Engineer: The target is an antibiotic biosynthesis monooxygenase family protein from Streptomycetaceae.

Target sequence: MNEVQNNGATPLAVVAVFRLKGDAAEFEQLLAEQGELMQADAGFRFGILARSAESPDTYVNIAWWRDSVSYLTVVRSYAFASRAMSGIGRLADTRIDRLAALEPDGTLLPADGAEQGLLELAAFDLPEDADRAGFEQRLSGQAASLAARDDVAQVALARSLVRPGGYTALSWRTADGPAADDWPAWAAGQETGRYRVVSVVAPVAV

Starting nanobody, numbered sequentially: QVQLVESGGGLVQAGGSLRLSCAASGSIDGALIMGWYRQAPGKQRELVAAITSGGVTIYADSVKGRFTLSRDNAKNTVYLQMNSLKPEDTAVYYCNVLYDSSYWGQGTQVTVSS

Predicted structure:
């Protein structure tokens, strides 16, 4: 096979959830250095490191990529993998998800300034026999209701590329008020988290 | 859902050798990273050796030249050959495989007596 078709041309957000077991300042410094490696790649779009408001040992790192090929090129490199495994892997347990926008023309990127607010993540996992189209329609309706609120800057809906029947909602709040559970009980199995951004990584200008 | 089962640990005298095995319940061809960590009592766990899906290998400085990581995709198994063992290598060794989620084995004890 002399040429690989780029079936990974779809933009994605890579969400890494960390459960910290070591020094937070060392962890945050290692993640900032990881961000420097990511921002050098032309396919890198944006990145954040955020810390849970409810559980200070929990962090989320989100990196937005042009495509899967760009993401894989970086994470397979020695510099990235060495730091990830020997530094970050020592300090935290990691779980990684890959998300694509639910809407064909949608974006998961935060709008300008949204990252200055509070990030809420809500993960949903449908059983194999569930009505996915019906669920997606209800999820989109709830997202539209949330996006109409004055204290919500943005809501983006994603399908998981790695969890069958998995979905994630990314909601950006505009203020430090206590987060409300805005997702109805019909989304059983829902896991939610509220995060304050501690660092941002912008792409390097081309 | 992937389960990892480690084997091959035990008691060995300094200068000896052990081979750790990690058998995965699913294919390891799709893994982004696979390898081994270790944790001694009262210490943080540390990377021992890892290999990426692109073939890049990483070894902790303390084990370079003594330990060799390998894999057998047909058996869905990752191996750690540990030679010239030292008492400082005493720890619980954990297999780690990162597909699109990170999976951990339950650990296997390695004890190196002087």
């Amino acid at each position: 096979m002399n040429e690989v078709q780029n079936n990974g041309a779809t933009p994605l957000a890579v969400v890494a959830v960390f459960r910290l077991k070591g020094d937070a300042a060392e962890f945050e410094q290692l993640l900032a250095e990881q961000g420097e490696l990511m921002q050098a790649d032309a396919g890198f779009r944006f990145g954040i490191l955020a810390r849970s408001a409810e559980s200070p040992d929990t962090y989320v790192n989100i990196a937005w990529w042009r495509d899967s090929v760009s993401y894989l090129t970086v994470v397979r490199s020695y510099a990235f993998a060495s730091r990830a495994m020997s530094g970050i892997g020592r300090l935290a347990d990691t779980r990684i998800d890959r998300l694509a926008a639910l809407e064909p023309d949608g974006t998961l990127l935060p709008a300008d300034g949204a990252e200055q607010g509070l990030l809420e993540l809500a993960a949903f996992d449908l059983p194999e026999d569930a009505d996915r189209a019906g669920f997606e329609q209800r999820l989109s309706g709830q997202a539209a209701s949330l996006a109409a609120r004055d204290d919500v800057a943005q809501v983006a809906l994603a399908r998981s590329l790695v969890r069958p029947g998995g979905y994630t909602a990314l909601s950006w709040r505009t203020a430090d008020g206590p987060a409300a559970d805005d997702w109805p009980a019909w989304a059983a199995g829902q896991e939610t988290g509220r995060y304050r951004v501690v660092s941002v990584v912008a792409p390097v200008a081309v | 859902q992937v389960q990892l089962v480690e084997s091959g640990g035990g008691l060995v005298q300094a200068g000896g050798s052990l081979r750790l095995s990690c058998a995965a319940s699913g294919s390891i061809d799709g893994a982004l990273i696979m390898g081994w960590y270790r944790q001694a009592p009262g210490k943080q766990r540390e990377l021992v050796a890892a290999i990426t899906s692109g073939g890049v290998t990483i070894y902790a400085d303390s084990v370079k030249g003594r330990f060799t990581l390998s894999r057998d995709n047909a058996k869905n198994t990752v191996y750690l050959q540990m030679n010239s063992l030292k008492p400082e290598d005493t720890a619980v060794y954990y297999c780690n495989v990162l597909y699109d989620s990170s999976y951990w084995g339950q650990g296997t004890q390695v004890t190196v007596s002087s």

All structures and effects on binding are computed and remain untested by experiment.

Does A50I/D100F strengthen binding?

Analyst: No, predicted binding gets far weaker. Originally, A50 in the binder's CDR2 rests on target M85, and D100 in CDR3 on target V162. The variant has no reliable pose, so contacts cannot explain the loss.

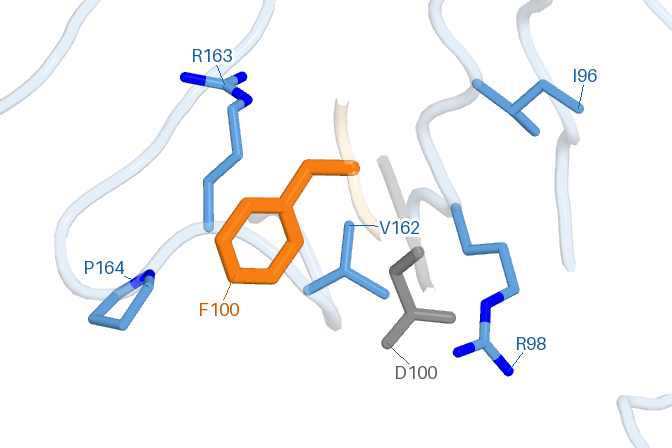
D100F beside target I96, V162 and R163, with old side chains gray, new ones orange and target residues blue. In every panel, a dashed line is a polar contact in that particular model; the text counts only contacts that most of the models share.

Engineer: Is N96A/D100N worth pursuing?

Analyst: No, it is predicted to bind far worse. The binder's N96, in CDR3, only grazes target M85 beforehand. Again the pose is uncertain, and neither change can be singled out.

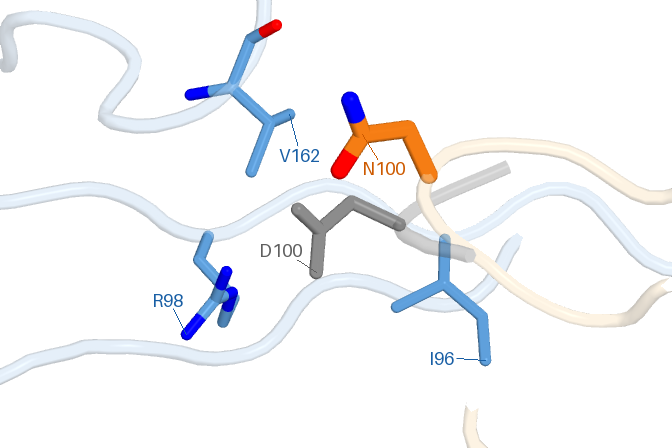
D100N, laid onto the earlier design's pose, near target I96, R98 and V162.

Engineer: Does D100F/S101R make a better or a worse binder?

Analyst: A worse one, by prediction. F100 keeps the contact with target V162 and adds a backbone hydrogen bond to I96. R101 lies against target R95, which serine only brushed, so neighboring positive charges may be a cost.

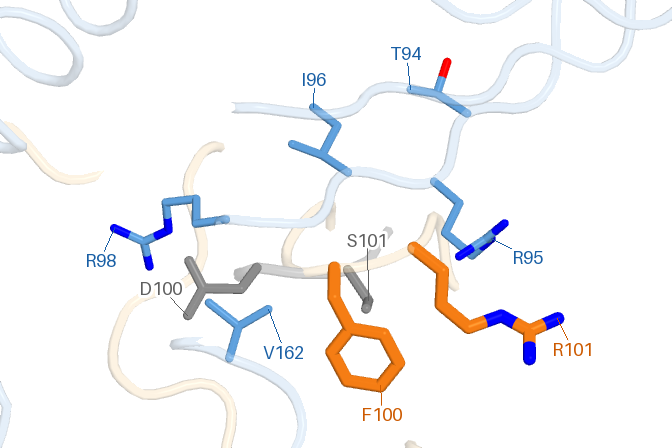
D100F/S101R with target R95, I96 and V162.

Engineer: Does S53E/D100F reduce binding?

Analyst: Yes, in the prediction it does. In CDR2, S53's hydrogen bond to target R76 becomes a salt bridge. F100 bonds to the backbone of target I96 and touches R163 as well as V162. These favorable-looking contacts leave the decline unexplained.

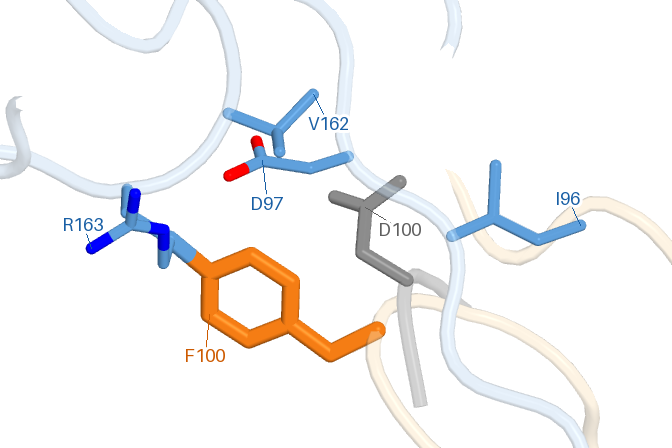
D100F near target I96, V162 and R163, with the old binder laid onto the new pose.

Engineer: Good or bad for binding: D100E/S102T?

Analyst: Good, as modeled, and this becomes the incumbent. E100 trades contact with target V162 for a backbone hydrogen bond to I96. Where S102 hardly reached target T94, T102 hydrogen-bonds to its backbone and sits against D93, which also gains a bond from binder W104. Threonine favors extended backbones, so it may help CDR3 pair with this target strand.

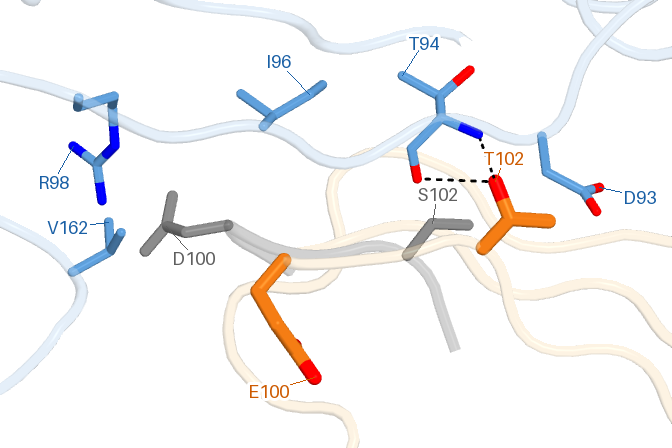
D100E/S102T alongside target D93, T94 and I96.

Engineer: Does L32A/L98I strengthen binding?

Analyst: No, computed binding weakens. In CDR1, position 32 loses its faint contacts with target Y71, L72 and I96. In CDR3, position 98 shifts from target T94 and I96 to M85. Lost packing may outweigh a new salt bridge between binder D29 and target R98.

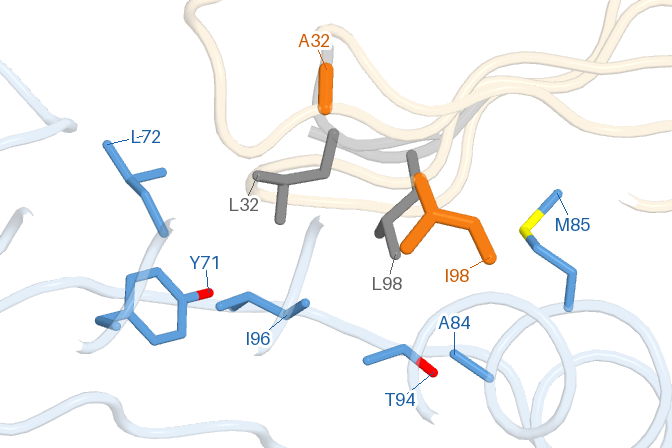
L32A/L98I among target Y71, L72, M85, T94 and I96.

Engineer: Is T52N/E100D worth pursuing?

Analyst: Not for binding, which is predicted to stay about the same, so the incumbent stands. Position 52 moves from target R76 to A81. Binder I58 exchanges target A81 for M85, which binder Y37 stops packing against. D100 keeps the backbone bond to target I96, suggesting that either acidic side chain serves.

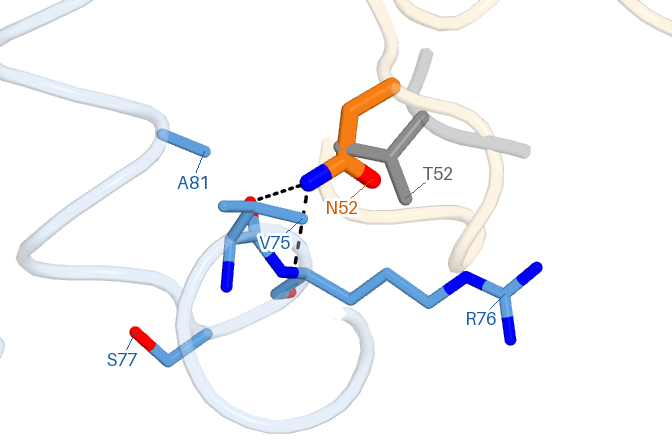
T52N near target R76 and A81.

Engineer: Better or worse with S53E/L98W?

Analyst: Worse, the prediction says. E53 again forms a salt bridge with target R76, but W98 only skims target T94 and I96, where leucine nestled. Binder T52 loses target R76, and binder T102 and W104 lose D93. Tryptophan may be too bulky beside the strand.

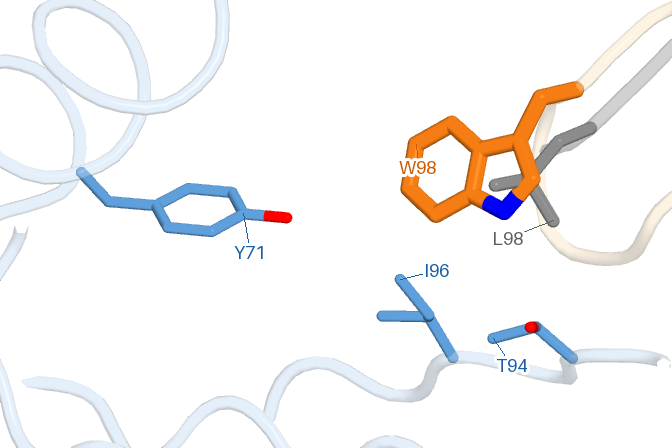
L98W beside target Y71, T94 and I96.

Engineer: Does S53E/S101F reduce binding?

Analyst: Yes, modeled binding falls. F101 leans on target R95, which serine scarcely touched. E53 pairs with target R76, while binder T52 loses that residue. All three designs with S53E fare worse despite the salt bridge, though each carries another change.

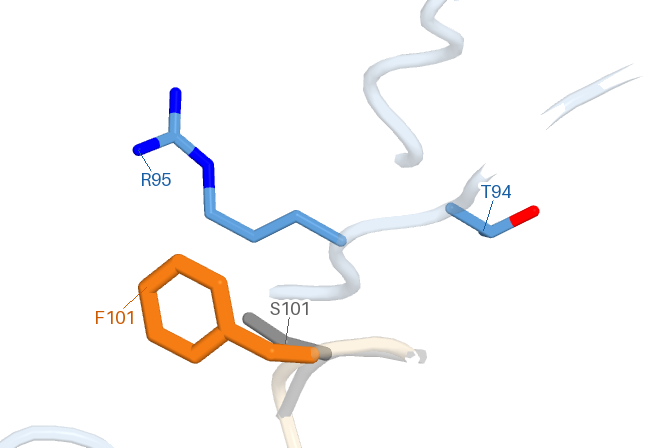
S101F next to target T94 and R95.

Engineer: Good or bad: I33V/S101A?

Analyst: Good, by prediction, and it is the new incumbent. V33 in CDR1 keeps isoleucine's contact with target M85. A101 settles against target R95, firming up serine's glancing contact. A small nonpolar group may suit the hydrocarbon part of that arginine, although the credit cannot be divided.

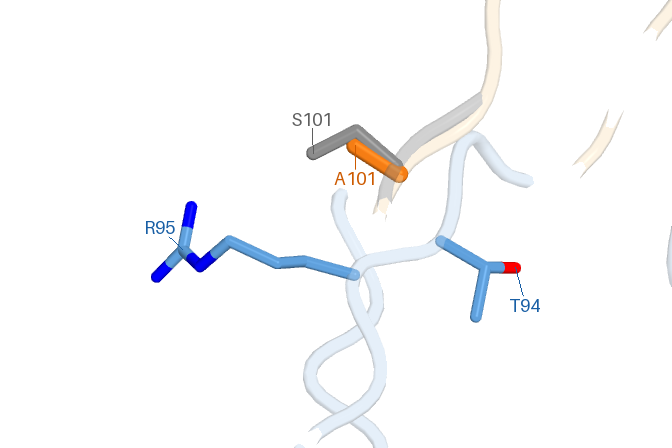
S101A next to target T94 and R95.

Engineer: Does V33I/A101W strengthen binding?

Analyst: No, it is expected to weaken. Position 33 touches target M85 either way. W101 spreads beyond target R95 to R19 and T94, without benefit. With the arginine and phenylalanine designs, this suggests that bulk at 101 is unhelpful.

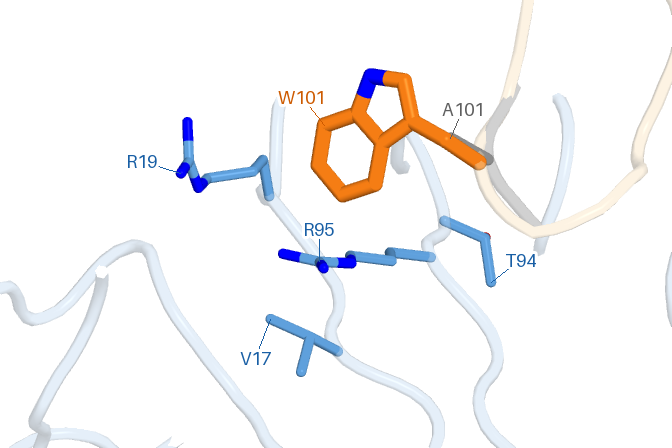
A101W with target R19, T94 and R95.

Engineer: Is I58V/L98N worth pursuing?

Analyst: No, predicted binding is far worse. V58 in CDR2 retains target Y78, A81 and S82 and adds M85, while binder Y37 loses its packing on M85. N98 barely reaches target I96, which leucine rested on. A polar amide probably suits that hydrophobic neighbor poorly.

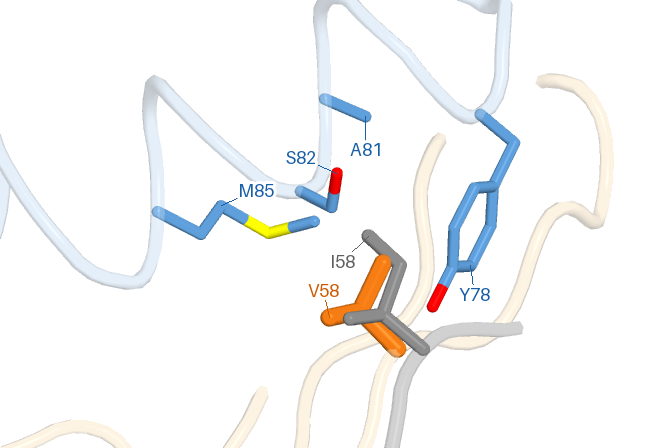
I58V against target Y78, A81, S82 and M85.

Engineer: Does V33Y/T57I make a better or a worse binder?

Analyst: A far better one in the model, and it becomes the incumbent. Valine touched only target M85. Y33 covers A81, A84 and M85 and hydrogen-bonds to the backbone of target V75, which binder L32 now packs against. Position 57 just brushes target Y78 before and after, so I infer that tyrosine contributes most, its ring covering nonpolar helical surface while its hydroxyl anchors it.

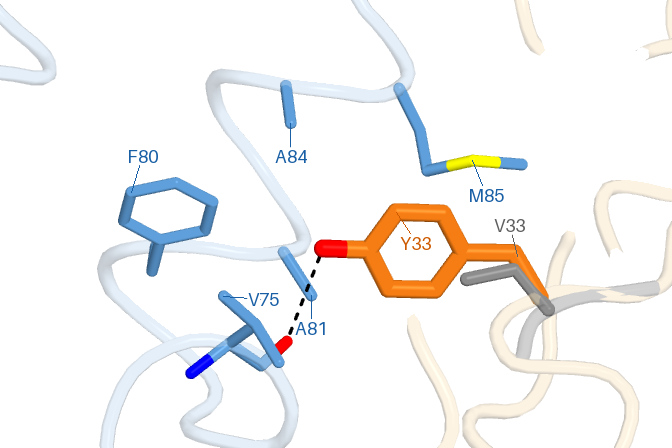
V33Y among target V75, A81, A84 and M85.

Engineer: Does L32W/G54R reduce binding?

Analyst: Yes, sharply, as computed. W32 extends from target V75 to Y71 and L72. R54 presses a positive charge against target R76, which glycine barely touched. Binder T52 and S53 lose R76, and Y33 loses its bond to target V75. Repulsion, crowding or both may be responsible.

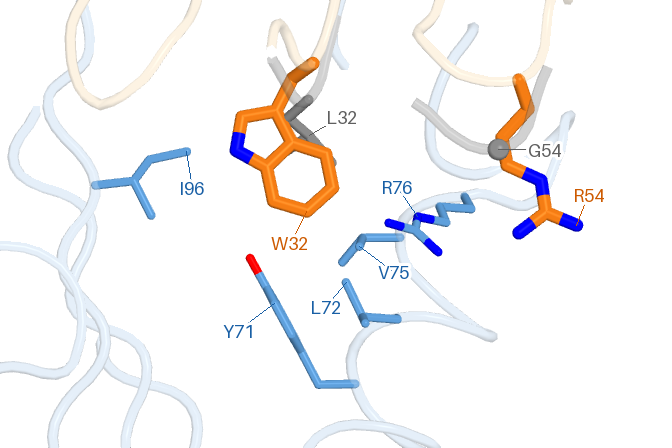
L32W/G54R with target Y71, L72, V75 and R76.

Engineer: Good or bad: L32I/A101S?

Analyst: Bad, by prediction. I32 only grazes target Y71, V75 and I96, whereas leucine sat firmly on V75. S101 loosens alanine's contact with target R95. Both changes thin the packing, a plausible cause.

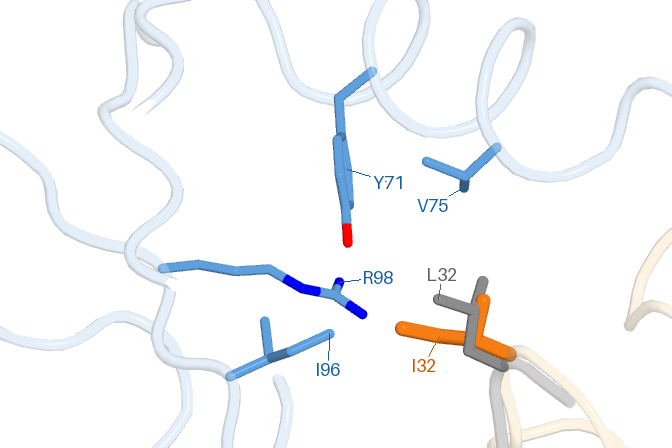
L32I near target Y71, V75 and I96.

Engineer: Does Y33F/T102S strengthen binding?

Analyst: No, predicted binding is far weaker. Lacking the hydroxyl, F33 keeps target A81 and M85 but loses A84 and the bond to V75, and binder L32 leaves V75 too. S102 keeps its bonds to target T94 but no longer packs on D93. Binder R45 moves away from target K21 to bond with G89 and D93, without rescuing the design. The hydroxyl, threonine's methyl or both probably matter.

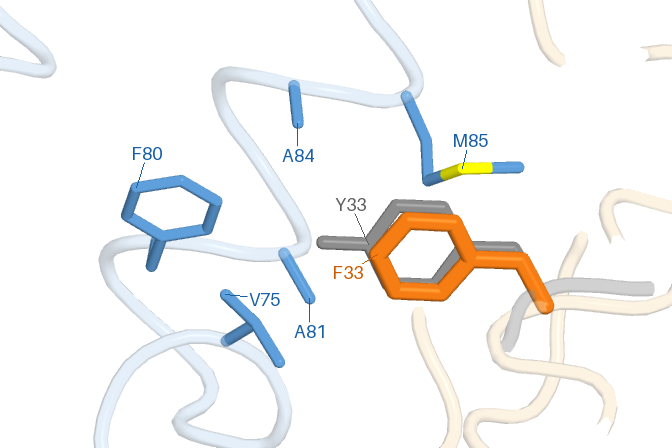
Y33F among target V75, A81, A84 and M85.

Engineer: Which design is best overall?

Analyst: The incumbent, carrying I33Y/T57I/D100E/S101A/S102T. It is predicted to bind far better than the start, with a confidently modeled interface.

Its sequence: QVQLVESGGGLVQAGGSLRLSCAASGSIDGALYMGWYRQAPGKQRELVAAITSGGVIIYADSVKGRFTLSRDNAKNTVYLQMNSLKPEDTAVYYCNVLYEATYWGQGTQVTVSS

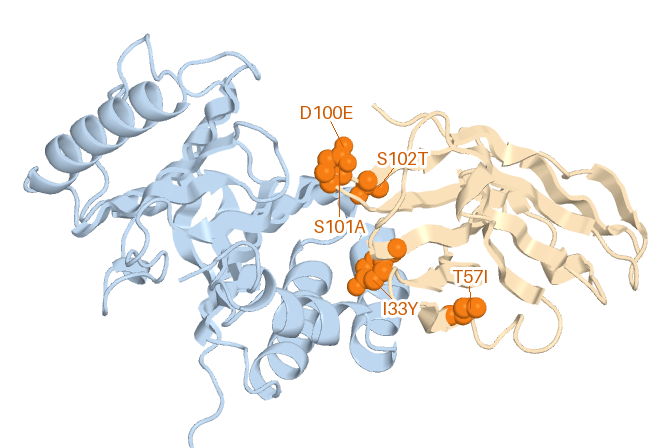
The whole final complex, with the target pale blue, the binder pale orange and side chains that differ from the start as orange spheres.

Engineer: What does this target want from a binder?

Analyst: The predictions favor covering its helical surface while pairing with its strand, though paired changes make each position's role an inference.

On the helices, they favor tyrosine at binder 33, supplying a ring and a hydrogen bond to target V75, with leucine at 32 beside it. Binder Y37, L47 and A50 surround target M85, and V56 and I58 cover Y78. Small, uncharged T52 and S53 meet target R76.

Along target D93 to I96, they favor leucine at binder 98 for hydrophobic packing, an acidic residue at 100 bonding through its backbone, alanine at 101, and threonine at 102, with W104 bonding to D93.

They argue against arginine facing target R76 or R95, large aromatics at binder 32, 98, 100 or 101, a polar residue at 98, and removing the hydroxyl at 33. Designs with glutamate at 53 also fare worse, so an added salt bridge alone is no reason to keep a change.